Recognition of a bacterial acyltransferase domain protein by a nanobody

The surface covered by this nanobody was a patch of helices and loops on a bacterial phospholipid/glycerol acyltransferase domain-containing protein, where arginines and aspartates lay among leucines and aromatic rings. Nothing was measured: all structures and effects on binding described here were computed.

Target sequence: MTAGWRRYEVRRQDGGSRDRIDEVRGDLQTFAQGVASRRSASLVYGTVRLLIRVVLWPYLRLRAVGRENLVGDGPVILAPVHRSNLDSLLLAPLTRRRFRALAKESLFAVRPFAWFLAALGAFPIRRGRADRESLRAARSLLDDGALLLVFPEGGRQTGDCVADLFDGTAYLAARAGARVVPVGIAGSGASMPEGARWPRPKRVRVVVGPPIQPPDPRAPRSALRAWTATLTERLQDAQDAAVAMR

Starting nanobody sequence: ELQLVESGGGLVQAGGSLTVSCAASGRTISDYDMGWSRQAPGKERELVAGINDFGYPNYADSVKGRFTISRDNAKNTLYLQMNSLKPEDTAMYYCAAEPVGRLHGPGGTDIIYWGQGTQVTVSG

The two are predicted to dock like this:
């Protein structure tokens, strides 16, 4: 466990330094999975989830509907709209299952904080490179049966219209056999807009839409695009419902 | 960076056969949907054949039954076996690779890596 976060010394002038960087990243991911399997990590996650439910949700006057759509085991992609840095935190009490999320590996630099993030379900990746590492990490978590948080818009957006979706969600759903649950979130952007240090007590509404079955595991790219259009429609429906509840 | 180099083009008689290859370097092709496109003089580039990361092929109607696409991920190489060649198959043939999916990034859509092409000429 403790050896899994241990950094290798990177030698910039060494011709093999690139291989060592890749090796260190594998060790950090192994560390995160090891932590996530511990009972102590489950207790930390459960405590944090409870605090979000009893402190943050009342502060935001958060109402959530459709939580029954998250019942069940097996690989699931939770696919919410993204309007605020709060979005991943406020969703945790929707289910007892720990959701997993991809996180920038630089957040894992400080050992006690790295353990805490791993306990919360974060899985380290190197952001800003090609999406191949992100897809492999996401696929690995889903193959282990995880509930994985993916923002299909690719980043925070503004407004009530769902942006064009990236096709990585469709690819992951198909290849891992994971159902996708769209989630609408209204009001989180007003509560904690970009640049804010602290959330404001604005109303937040969450709508969990019906699960969408994965595409055929071998679906061609055209079928994945069509399925992504269906996800866009369902995500917009959930978002419209969340907006209407304000 | 993924780099693609085509080879195996040349001159062949109508009714003949030819195999073109695409050697990939810098990255493994296992993370890519691969394909062959061609461009005849004065025409736009058209998709000839594709093969996804699982090895499932698809073909343009004009080549179906005559061409066979395959991939060898261990050799990091894409192949196109062309049989029963016709003069209208004369074109520059390009290898292409597209990432299997994206979760984020600039443009949000089409990043396609292309090779330099290999000329196939069918006489007669």
């Amino acid at each position: 466990m403790t050896a899994g976060w241990r950094r290798y010394e990177v030698r910039r002038q060494d011709g093999g330094s690139r291989d060592r960087i890749d090796e260190v990243r594998g060790d950090l991911q192994t560390f995160a999975q090891g932590v996530a399997s511990r009972r102590s990590a489950s207790l930390v996650y459960g405590t944090v989830r409870l605090l979000i439910r009893v402190v943050l949700w009342p502060y935001l006057r958060l109402r959530a509907v459709g939580r029954e759509n998250l019942v069940g085991d097996g690989p699931v992609i939770l696919a919410p709209v993204h309007r605020s840095n709060l979005d991943s935190l406020l969703l945790a009490p929707l289910t007892r299952r720990r959701f997993r999320a991809l996180a920038k590996e630089s957040l894992f630099a400080v050992r006690p904080f790295a353990w805490f993030l791993a306990a919360l379900g974060a899985f380290p990746i190197r952001r800003g490179r090609a999406d191949r590492e992100s897809l492999r990490a996401a696929r690995s978590l889903l193959d282990d049966g995880a509930l994985l948080l993916v923002f299909p818009e690719g980043g925070r957006q503004t407004g009530d219209c769902v942006a064009d979706l990236f096709d990585g969600t469709a690819y992951l759903a198909a290849r891992a056999g994971a159902r996708v649950v769209p989630v609408g979130i209204a009001g989180s952007g007003a509560s904690m807009p970009e640049g804010a240090r602290w959330p404001r007590p604005k109303r937040v509404r969450v709508v969990v839409g019906p699960p969408i079955q994965p595409p055929d595991p071998r679906a061609p790219r055209s079928a994945l695009r069509a399925w992504t259009a269906t996800l866009t429609e369902r995500l917009q429906d959930a978002q419209d419902a969340a907006v209407a509840m304000r | 960076e993924l780099q693609l180099v085509e080879s195996g083009g040349g001159l062949v008689q109508a009714g003949g056969s030819l195999t073109v290859s695409c050697a990939a370097s810098g990255r493994t092709i296992s993370d890519y949907d691969m394909g062959w496109s061609r461009q005849a003089p004065g025409k736009e580039r058209e998709l000839v054949a594709g093969i996804n990361d699982f090895g499932y092929p698809n073909y343009a109607d004009s080549v179906k039954g005559r061409f066979t696409i395959s991939r060898d991920n261990a050799k990091n190489t894409l192949y196109l076996q062309m049989n029963s060649l016709k003069p209208e198959d004369t074109a520059m043939y390009y290898c292409a690779a597209e990432p299997v999916g994206r979760l984020h990034g600039p443009g949000g859509t089409d990043i396609i890596y292309w090779g330099q092409g290999t000329q196939v000429t069918v006489s007669g």

Numbering is sequential along each chain and follows no antibody scheme. In each round, a script edited the nanobody's binding loops (CDR1 to CDR3), and the variant was compared with the current lead, initially the starting design.

1. P99S/H104F altered CDR3, where the backbone of P99 hydrogen-bonded to target R221 and H104 grazed target residues including S134, G154 and F166. The pair was predicted to impair binding. No reliable pose emerged, so new contacts could not be assigned, but losing the proline ring may have loosened the loop.

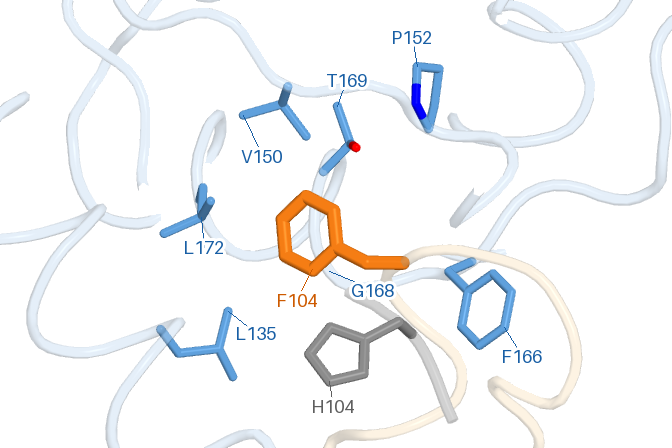
H104F is overlaid on the lead's pose near target L135, F166 and L172, with the old side chain gray, the new one orange and target residues blue. Each close-up shows one of several predicted models, with close polar atoms joined by dashes; some don't hold up in repeat predictions, and the text doesn't count them.

2. Y32F/G108Y removed the hydroxyl from a CDR1 tyrosine resting on target R132 and enlarged a CDR3 glycine that brushed target F166. These edits were expected to hurt binding. The variant could not be placed with confidence, leaving the roles of the missing hydroxyl and the added ring unresolved.

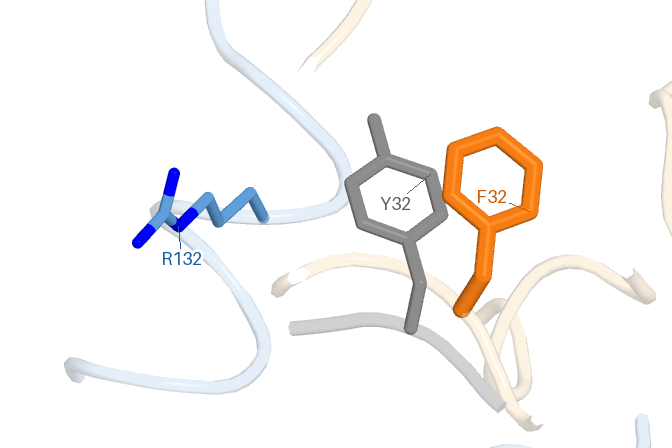
Y32F is shown beside target R132.

3. F54D/V100I changed a CDR2 ring that lay against target R175, P217 and R218, and a CDR3 valine that met target Y171. The combination was predicted to be deleterious. Its pose was uncertain, but aspartate, although complementary to arginine in charge, may have been a poor substitute for a broad aromatic face.

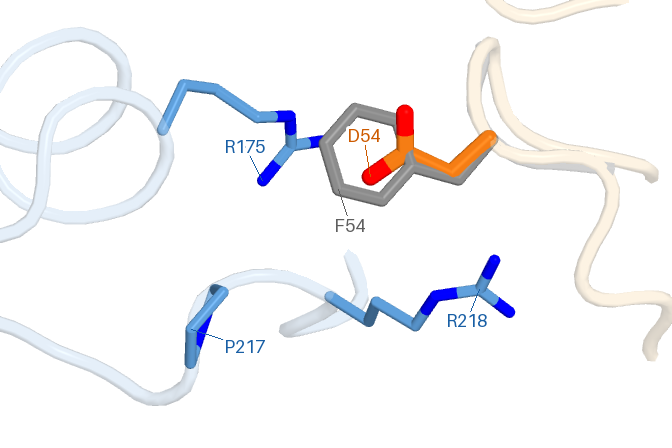
F54D is overlaid on the lead's pose near target R175, P217 and R218.

4. G101N/H104V replaced two lightly engaged CDR3 residues: G101 skirted target D131, L135, D167 and G168, while H104 lay near target G154. Binding was predicted to be severely impaired, and no dependable complex was obtained. The loop may have needed glycine's small size or backbone freedom, or tolerated a branched valine poorly.

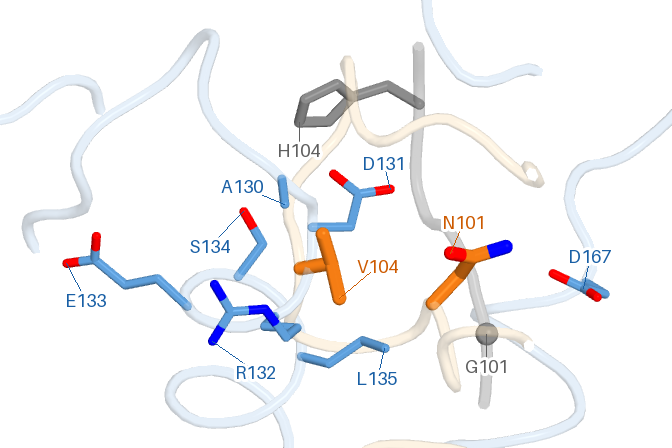
G101N/H104V is overlaid on the lead's pose near target D131, S134 and L135.

5. V100E/L103N made two hydrophobic CDR3 residues polar. V100 had leaned on target Y171, and L103 had nestled among target S134, L135, G168 and L172. The edits were expected to hurt binding greatly. The new contacts were unresolved, but burying polar groups would plausibly have cost them their hydration without adequate compensation.

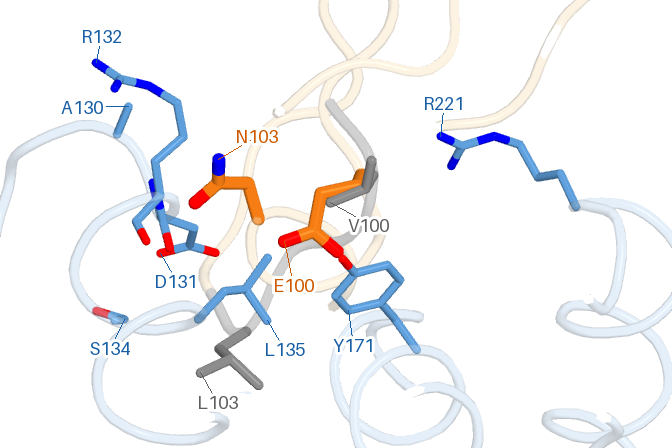
V100E/L103N is overlaid on the lead's pose near target S134, L135 and Y171.

6. L103D/G108K placed an acid at the leucine's site by target L135 and L172, and a lysine where glycine had brushed target F166. This was predicted to be strongly deleterious. No trustworthy pose was found, although a carboxylate in a largely nonpolar site was a likely liability.

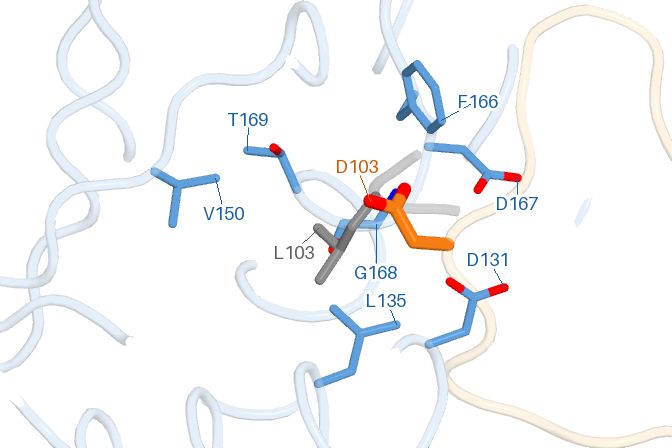
L103D is shown with target D131, L135, F166 and G168.

7. R102P/H104F changed both neighbours of that leucine. R102 had lain against target F166 and made backbone hydrogen bonds to target D167 and G168, whereas H104 made only glancing contact. The pair was predicted to impair binding sharply. The geometry remained uncertain, but proline lacks an amide hydrogen and restricts the backbone, either of which could have disrupted those bonds.

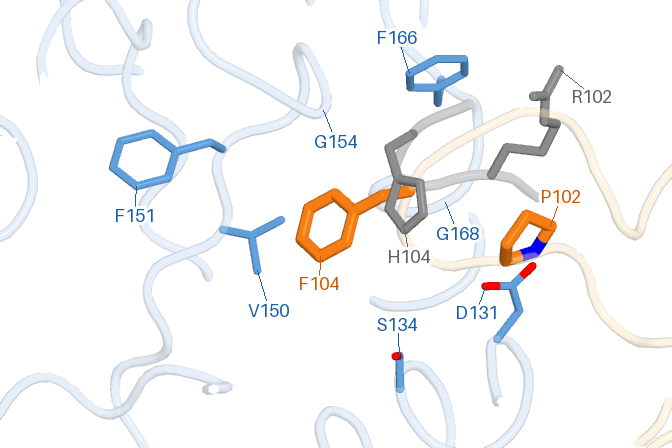
R102P/H104F is shown with target G154, F166 and G168.

8. D33E/L103T lengthened a CDR1 acid that formed a salt bridge with target R221 and shortened the leucine touching target L135 and L172. A strongly deleterious effect was predicted, with no convincing pose. Threonine may have underfilled the leucine's site, and glutamate may have held the same charge at a less useful distance.

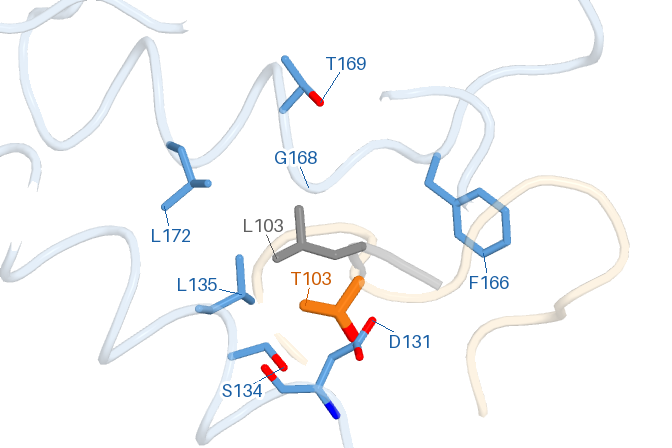
L103T is overlaid on the lead's pose near target L135, G168 and L172.

9. F54D/H104Y removed the ring beside target R175, P217 and R218 and enlarged the histidine near target G154. The changes were expected to hurt binding, and the variant's placement was unclear. The resemblance to round 3 suggested a cost for F54D, although neither round isolated it.

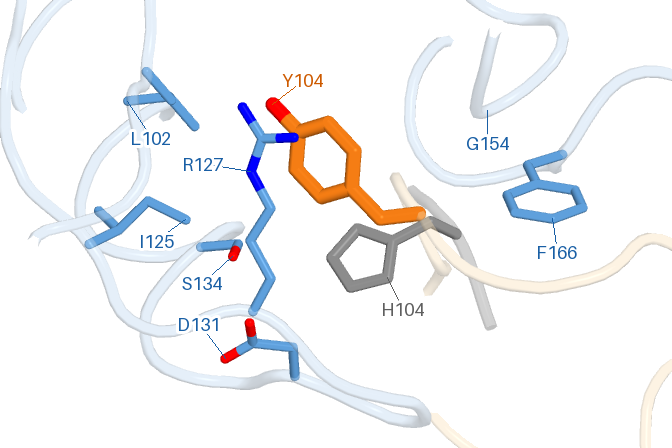
H104Y is shown with target D131, S134, G154 and F166.

10. F54H/G101Y put a smaller, more polar ring at the contact with target R175 and a large one where glycine had skirted target D167 and G168. Impaired binding was predicted. Without a firm pose, reduced packing in CDR2 and crowding in CDR3 both remained possible causes.

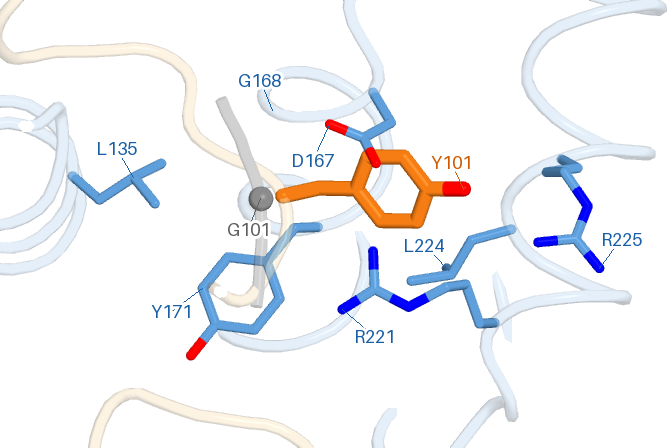
G101Y is overlaid on the lead's pose near target D167, G168 and Y171.

11. L103Y/H104W enlarged the leucine seated against target L135 and L172 and the histidine that grazed target F166. Together they were predicted to be deleterious. New contacts could not be established, but adjacent bulky rings may have exceeded the available space.

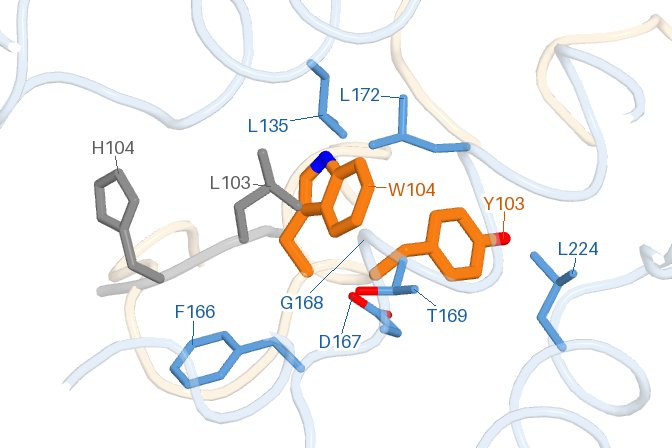
L103Y/H104W is overlaid on the lead's pose near target L135, F166 and L172.

12. F54Y/E98A added a hydroxyl to the ring beside target R175 and removed a CDR3 glutamate that both packed against target R221 and formed a salt bridge with it. The pair was expected to hurt binding badly. No reliable arrangement emerged, and the lost charge pairing seemed the likelier cause.

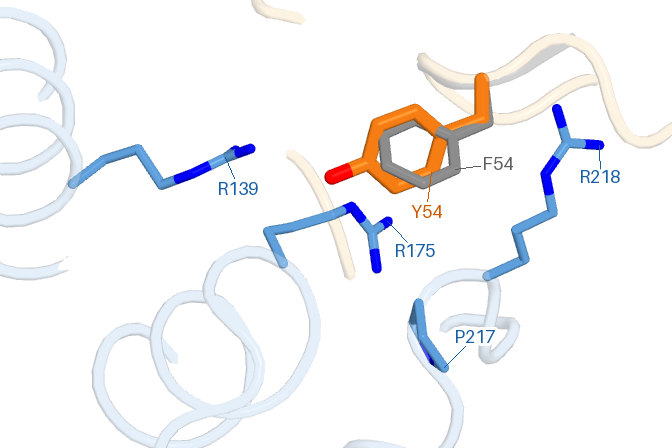
F54Y is overlaid on the lead's pose near target R139, R175 and P217.

13. G101Q/L103Y added bulk at two positions facing target L135 and G168, which the glycine had touched lightly and the leucine closely. The edits were predicted to impair binding severely. The pose was indeterminate, though crowding was again plausible. The starting design remained the current lead.

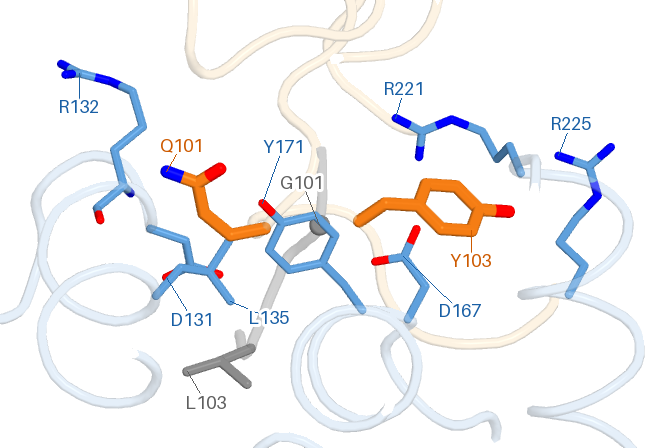
G101Q/L103Y is overlaid on the lead's pose near target L135, D167 and Y171.

14. D31W/G108P replaced a CDR1 aspartate that lay against target R132 and formed a salt bridge with target R136, along with the glycine near target F166. The pair was predicted to improve binding, and the variant became the current lead. In a shifted pose, W31 spread across target R132, L135, R136 and Y171, and P108 settled against target F166, while binder F54 lost its packing with target R218. Tryptophan's broad face suits both arginine side chains and nonpolar neighbours, so it may have more than repaid the lost salt bridge. Proline may also have stiffened CDR3, and the two contributions could not be separated.

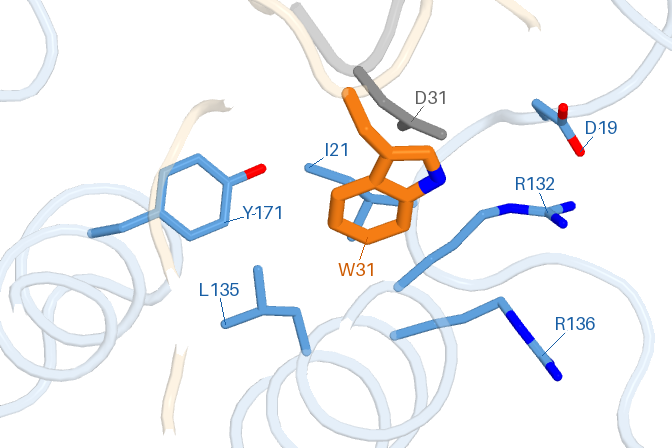
D31W is shown with target R132, L135, R136 and Y171.

15. F54Y/D110P changed the CDR2 ring, by then resting on target R139 and R175, and a CDR3 aspartate close to the like charge of target D167. These edits were expected to help binding, and both were carried forward. Y54 stayed against target R175 and hydrogen-bonded to target R139, while P110 made no persistent contact. Binder N58 gained packing with target P220, and binder V100 a backbone hydrogen bond to target R221. However, binder H104 lost a hydrogen bond to target S134, and binder E98 came near the like-charged target D167. The new hydroxyl bond and relief of repulsion at position 110 may both have contributed. The result also cast suspicion on E98A in round 12, although the backgrounds differed.

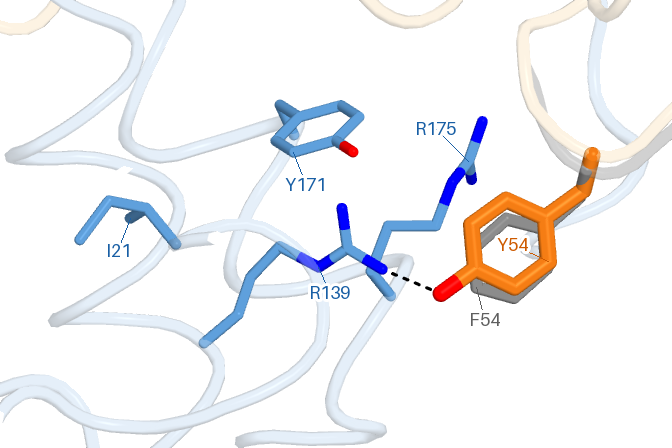
F54Y is shown with target R139, Y171 and R175.

16. R102Y/H104I replaced the arginine that engaged target F166, D167 and G168, and the histidine that had come to rest on target G154. The combination was predicted to be highly deleterious and was dropped. No credible pose resulted, but the new side chains may have distorted the stretch of loop carrying binder L103.

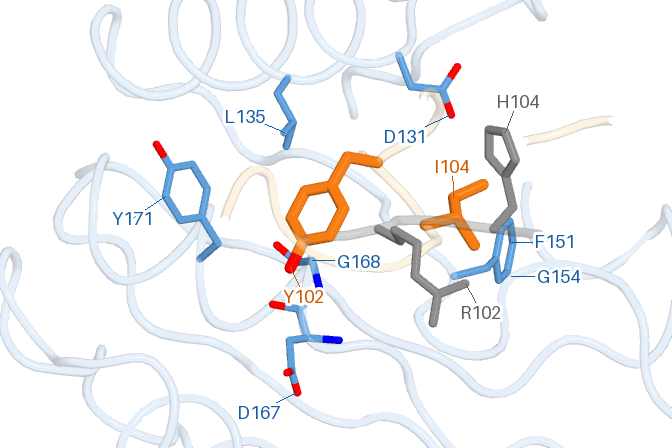
R102Y/H104I is shown with target G154, D167 and G168.

17. N52Q/G107Y lengthened a CDR2 asparagine that hydrogen-bonded to the backbone of target P217 and enlarged a CDR3 glycine that skimmed target F166. Binding was predicted to be greatly impaired, so the current lead stood. The pose shifted, with Q52 only grazing target R175, A219, P220 and R221, and Y107 still just skimming F166. Binder R102 gained a salt bridge to target D131, but binder Y54 lost its hydrogen bond to target R139, and binder Y56 and N58 lost their packing with target R218 and P220. Either edit could have unseated CDR2, apparently at a cost the new salt bridge did not offset.

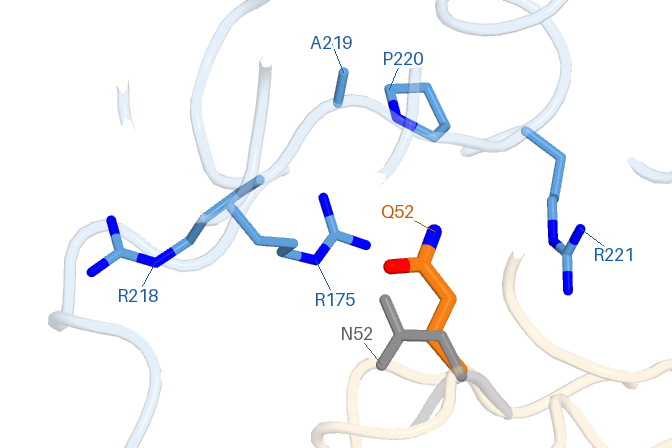
N52Q is shown near target R175, A219, P220 and R221, with the old binder overlaid on the new pose.

The best design overall came from round 15 and carried D31W/F54Y/G108P/D110P. These edits were predicted to improve binding greatly over the start, although the modelled interface was only moderately certain.

Final nanobody sequence: ELQLVESGGGLVQAGGSLTVSCAASGRTISWYDMGWSRQAPGKERELVAGINDYGYPNYADSVKGRFTISRDNAKNTLYLQMNSLKPEDTAMYYCAAEPVGRLHGPGPTPIIYWGQGTQVTVSG

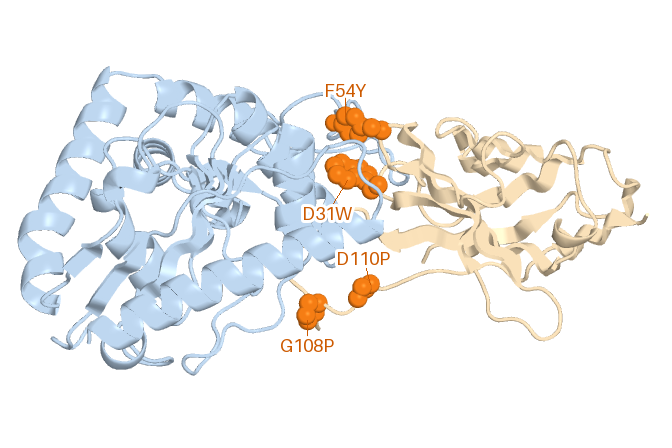
The whole final complex is shown with the target pale blue, the binder pale orange and side chains differing from the start as orange spheres.

The predictions favored a binder that met the target's arginines with both aromatic faces and acids. Binder W31 covered target R132, L135, R136 and Y171 and hydrogen-bonded to target D22, while binder Y54 engaged target R139 and R175. Binder D33 and E98 paired with target R221, E98 also with target R225, and the unedited D53 with target R175. A short amide at binder position 52 reached the backbone of target P217.

In CDR3, the favored pattern was valine at 100 against target Y171, glycine at 101, arginine at 102 with its backbone bonds intact, leucine at 103 against target L135 and L172, and histidine at 104. Prolines were favored at 108, against target F166, and at 110, in place of an acid near target D167. Because all edits came in pairs, each preference remained an inference. On that basis, the predictions argued against polar or aromatic replacements for binder L103, added bulk at 101, an acid at 54, and disturbing the salt bridges to target R221.